Student: The target is a bacterial four helix bundle protein, with this sequence: MQNFTLYQKIDDMSNYLFPVVERFPKSEKFALCTQIKNCVHTMIMNVIRMQKIHPKNIREKLRWARETDCRLEMLQHFIRHAHSRRYLSNKRLRLITEKLVELGRIIGGLIRRFSGAHS

The starting design is a 70-residue minibinder: DDDEEEDEEEGEGDTEPEKELRKAQRKFNRLIKKAEKNDDWSGKMQQKLLKAAKEVRRAEKEVEKAKAAQ

Structure prediction before any mutation:
Amino acid sequence: MQNFTLYQKIDDMSNYLFPVVERFPKSEKFALCTQIKNCVHTMIMNVIRMQKIHPKNIREKLRWARETDCRLEMLQHFIRHAHSRRYLSNKRLRLITEKLVELGRIIGGLIRRFSGAHS
Amino acid sequence: DDDEEEDEEEGEGDTEPEKELRKAQRKFNRLIKKAEKNDDWSGKMQQKLLKAAKEVRRAEKEVEKAKAAQ
């Protein structure tokens, strides 16, 4: 269920985010816009990969949870750059931030679970 | 288009909900500028940004409630 929830949250974010980045200047079509979309699509692929990995192979599930976390950090980097270039309003940055932090909480929970940690 | 509404910083005659919205918006914007200046995107800073973003959303809802009650 957590992988399904994570998939849904990434999909929800992409439904908001992709139309927004498509409004960036055309000079960014093959730069920041593509970089953001690729980060999100890689996160989706990593979640699907985790779902298809054998349930007892916790080591590989953890690897891909960490890869998803790495891509989330990259996405946050690109969002900050888009905002600094004034492609994103403060309002849109706030909405994206809520979605990104929620994703971070979910991914962090998966990493803790796969690592055997309890909190 | 969204930016024009978010960048208004001053309103001496605003209602109480509008004052609270402006205050919350300024707080979020200051945190963003601080994070950018220091290149600080740690988990602690992200929590501060999330909290500030939620305060803006709540204040927006209070302004909408006040308008609907008129």

Where do they meet?

Tutor: On a mostly helical surface running from the target's Q76 to R105. Every residue we discuss numbered above 70 is the target's, and the rest are the binder's. Binder helix 1 rests F28 against R94 and I32 against L93. Helix 2 lays L50 on E98 and V101, and forms salt bridges from R57 to E98 and E60 to R94. All structures and outcomes here are predictions, with no measurements behind them.

Student: Tighter or looser binding after L50A?

Tutor: Tighter, as predicted, so A50 is carried forward. Leucine touches both E98 and V101, while alanine keeps only V101. A small side chain may let helix 2 settle without crowding the charged E98.

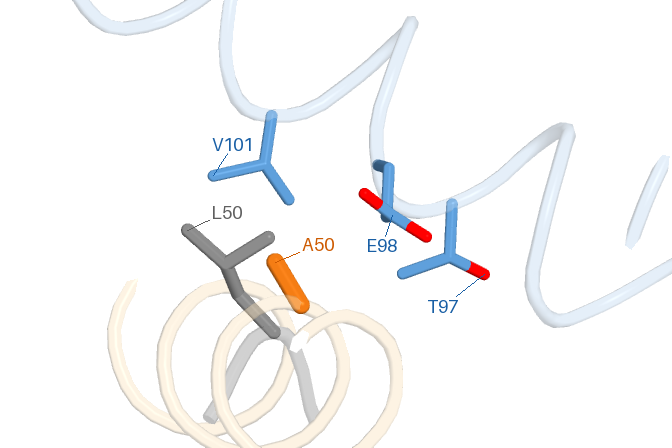
L50A beside target T97, E98 and V101, with the old side chain gray, the new one orange and target residues blue. Each close-up shows one of several predicted models, with close polar atoms joined by dashes; the text counts only contacts that most of the models share.

Student: Any benefit from F28N with D39E?

Tutor: None, they are a large predicted liability, and no reliable complex emerges. F28 covers L93 and R94, whereas D39, in a loop, has no stable contact. Losing the aromatic ring is the likelier cause, though the mutations aren't separated.

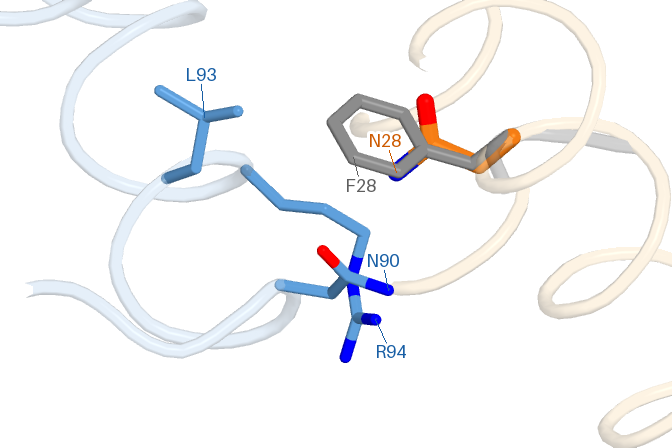
F28N laid onto the earlier design's pose, with target N90, L93 and R94.

Student: Is the Q25S mutant expected to keep, gain or lose binding?

Tutor: Likely to lose it. Both side chains only graze R94 from helix 1. A hydrogen bond from E36 to H83 disappears elsewhere, but the local contacts don't explain the loss.

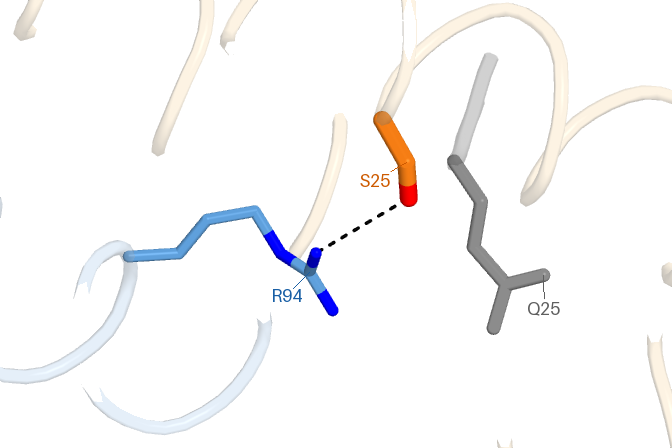
Q25S near target R94.

Student: How does Q46N affect recognition?

Tutor: Predicted recognition suffers. From helix 2, glutamine brushes Q76, T97 and V101. The shorter asparagine misses T97, and the E36 bond to H83 goes again. Reach may matter here.

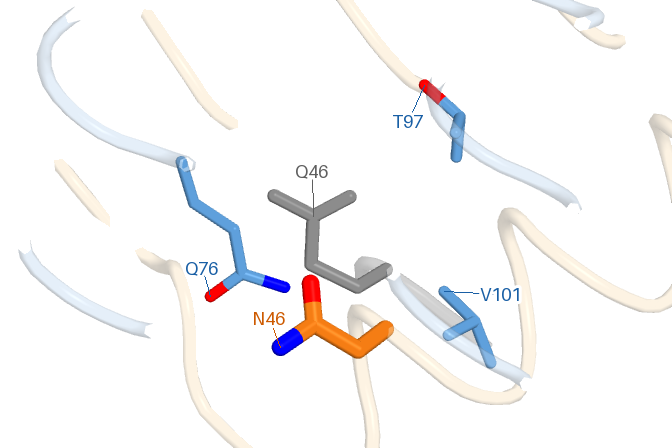
Q46N with target Q76, T97 and V101.

Student: Does K54E make binding tighter or looser?

Tutor: Much looser in the prediction, with no dependable placement of the binder. K54, on helix 2, lies against E98 but also near the positive R105. Glutamate might suit R105, yet it would put a negative charge beside E98, which plausibly matters more.

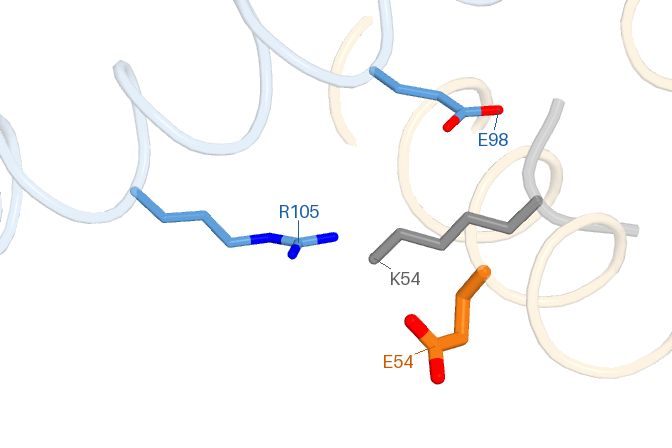
K54E with target E98 and R105.

Student: Is there any benefit from E6Q?

Tutor: No predicted benefit, no harm. Neither residue holds on to the target from this loop, so the charge seems dispensable. The best design so far still carries only L50A.

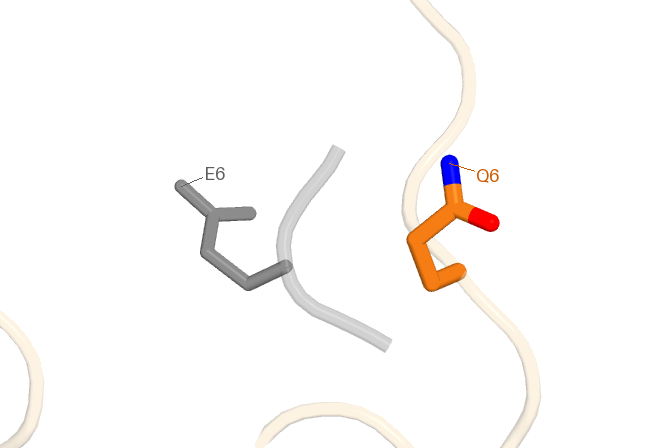
E6Q, with the old binder laid onto the new pose and no target residue close enough to draw.

Student: Should Q25H keep, gain or lose binding?

Tutor: It is likely to lose a great deal, and the docking becomes uncertain. Glutamine's faint contact with R94 doesn't account for that. With serine also worse, its length and flexibility may matter in ways the contacts don't show.

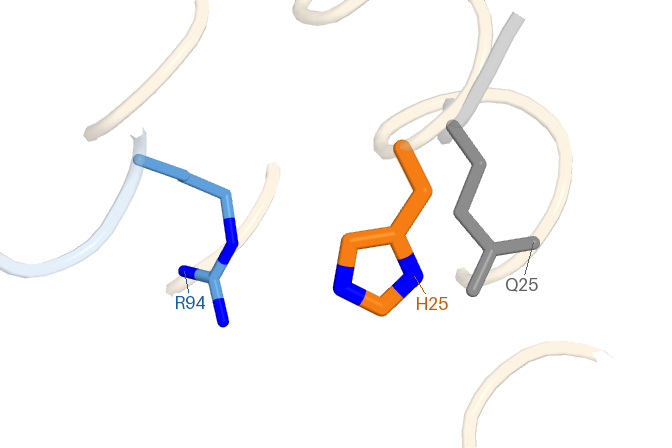
Q25H near target R94.

Student: What do I32V and E60L do to recognition?

Tutor: It suffers badly in the model, leaving no trustworthy arrangement. Valine offers L93 less surface than isoleucine, and leucine cannot replace E60's salt bridge with R94. Either could be responsible.

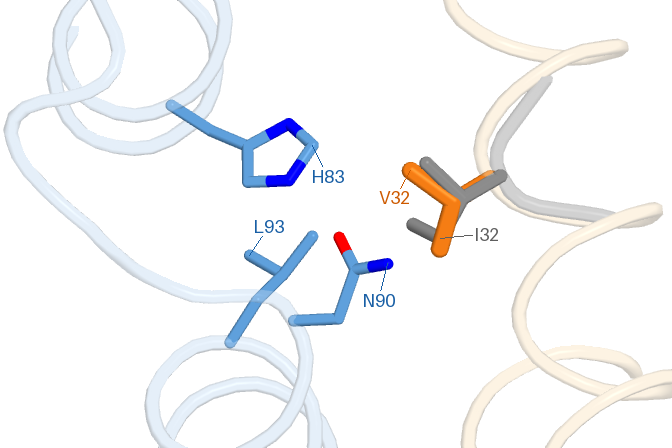
I32V laid onto the earlier design's pose, with target H83, N90 and L93.

Student: Tighter or looser with E6D and E60A?

Tutor: Far looser, by prediction, again without a convincing complex. Position 6 has no lasting contact and tolerates glutamine, so suspicion falls on E60. Both mutants that remove its bridge to R94 fare very poorly, though each carries a second mutation.

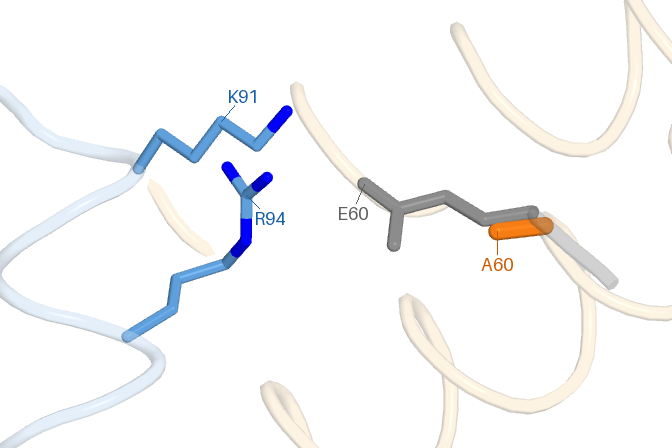
E60A laid onto the earlier design's pose, with target K91 and R94.

Student: Does binding benefit from E6L with Q46M?

Tutor: Yes, a predicted benefit, and both join the best design so far. L6 stays off the target, while M46 turns glutamine's glancing contacts into real packing against V101. A long, nonpolar side chain suits valine, so methionine probably contributes, though it isn't tested alone. The E36 bond to H83 is lost here too, so it appears inessential.

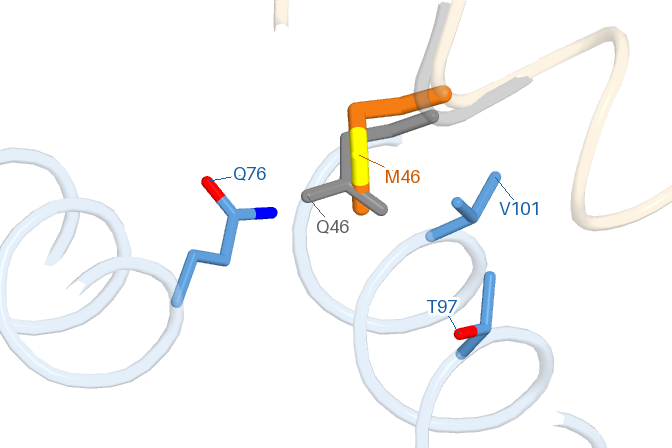
Q46M with target Q76, T97 and V101.

Student: With D2Q and L49Y, is binding kept, gained or lost?

Tutor: Likely lost, even though E36 regains H83. In the opening loop, D2 by now only skims K91, and glutamine loses even that. On helix 2, tyrosine touches T97 as lightly as leucine does. The missing charge or the added bulk could be the cost.

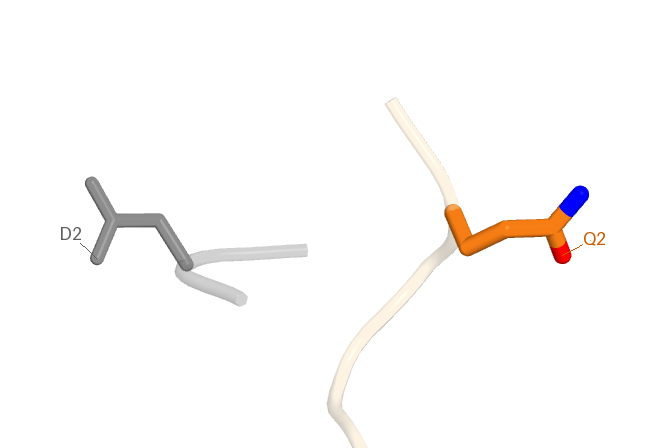
D2Q, with the old binder laid onto the new pose and no target residue close enough to draw.

Student: How is recognition after N29S?

Tutor: Essentially the same in the prediction, so N29 stays. Its hydrogen bond from helix 1 to N90 fades to a slight touch with serine, and M46 slips off V101. Neither contact seems decisive here.

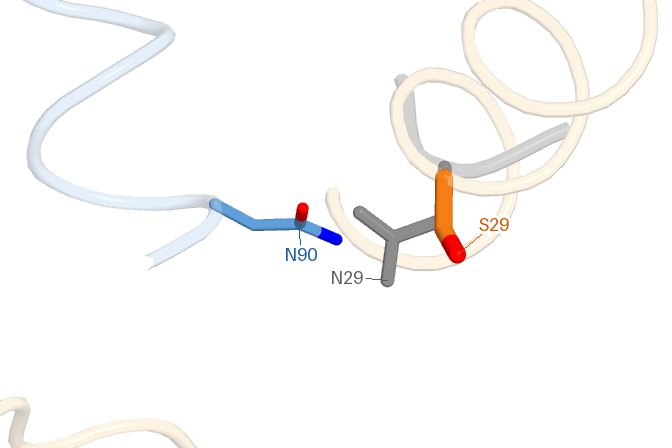
N29S beside target N90.

Student: Is binding tighter or looser after R57N?

Tutor: Predicted to be far looser. Arginine's salt bridge with E98 becomes a neutral hydrogen bond, and new packing of D3 on S89 doesn't compensate. As with K54E, this suggests E98 wants positive neighbors.

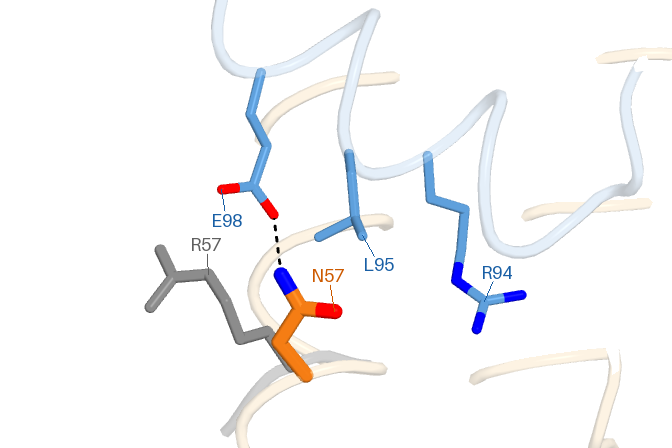
R57N with target R94, L95 and E98.

Student: Anything to gain from D3E?

Tutor: No benefit and no harm predicted, so D3 remains. Aspartate just brushes K91, and glutamate finds no steady partner. This loop position seems to have little to lose.

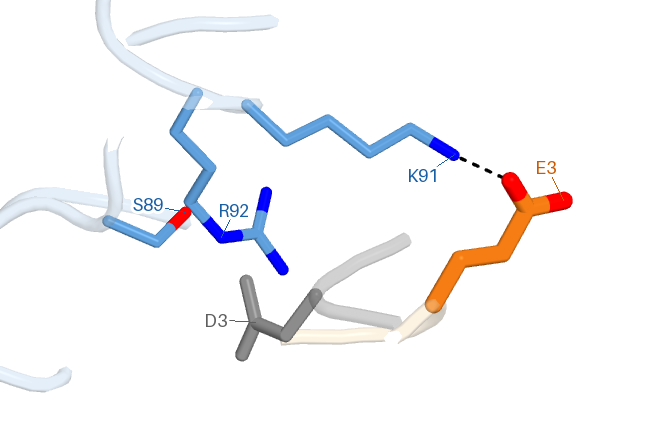
D3E with target S89, K91 and R92.

Student: Would I32Y with Q47E keep, gain or lose binding?

Tutor: Likely gain, and both enter the best design so far. Tyrosine preserves the packing on L93. On helix 2, Q47 has no stable contact, but E47 lies against V101 and forms a salt bridge with R105. That new charge pair is an attractive explanation, although tyrosine may share the credit. N29's hydrogen bond to N90 is lost along the way.

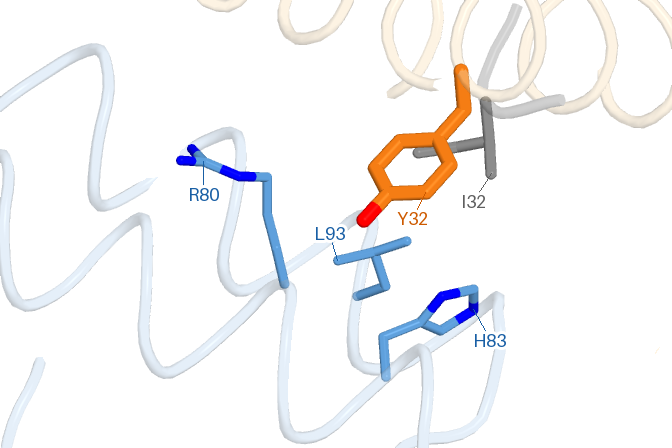
I32Y with target R80, H83 and L93.

Student: What is the effect of L6E and E36K on recognition?

Tutor: It looks essentially the same in the model, so neither is kept. Position 6 remains free of the target. E36 has no steady partner at this stage, and lysine merely grazes S84. Both positions seem peripheral.

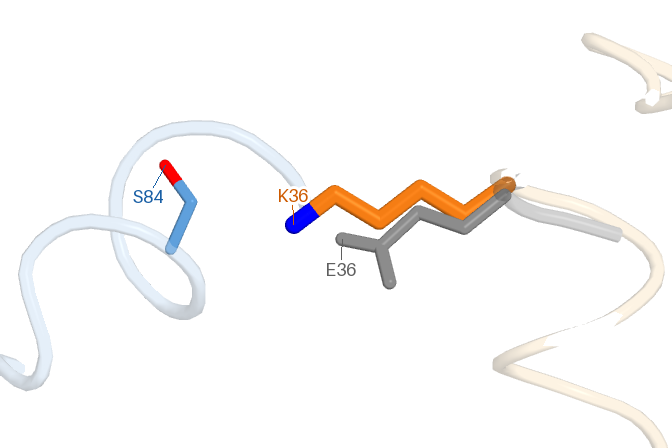
E36K near target S84.

Student: Which design is best overall?

Tutor: The one carrying E6L, I32Y, Q46M, Q47E and L50A: DDDEELDEEEGEGDTEPEKELRKAQRKFNRLYKKAEKNDDWSGKMMEKLAKAAKEVRRAEKEVEKAKAAQ

Its predicted binding is far better than the starting design's, and its interface is modelled with confidence.

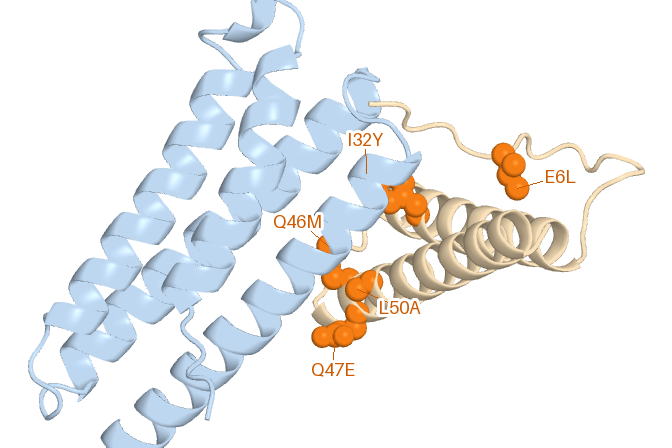
The final complex, with the target pale blue, the binder pale orange and side chains that differ from the start as orange spheres.

Student: So what does this target want from a binder?

Tutor: The predictions favor matched charges along helix 2: positive K54 and R57 by E98, and negative E60 and E47 facing R94 and R105. Around V101 they favor a small A50 and, less certainly, a long, nonpolar M46. On helix 1 they favor large side chains, F28 and Y32, over L93, with glutamine retained at 25. A53 and V56 pack on R94, W41 rests on R80, and loop residues D3 and E5 pair with R92 and R94, though the value of these contacts is unproven. Positions 6, 29 and 36 look tolerant. The predictions argue against an acid at 54, a neutral residue at 57, a shorter one at 46, and probably against losing F28's ring or E60's charge.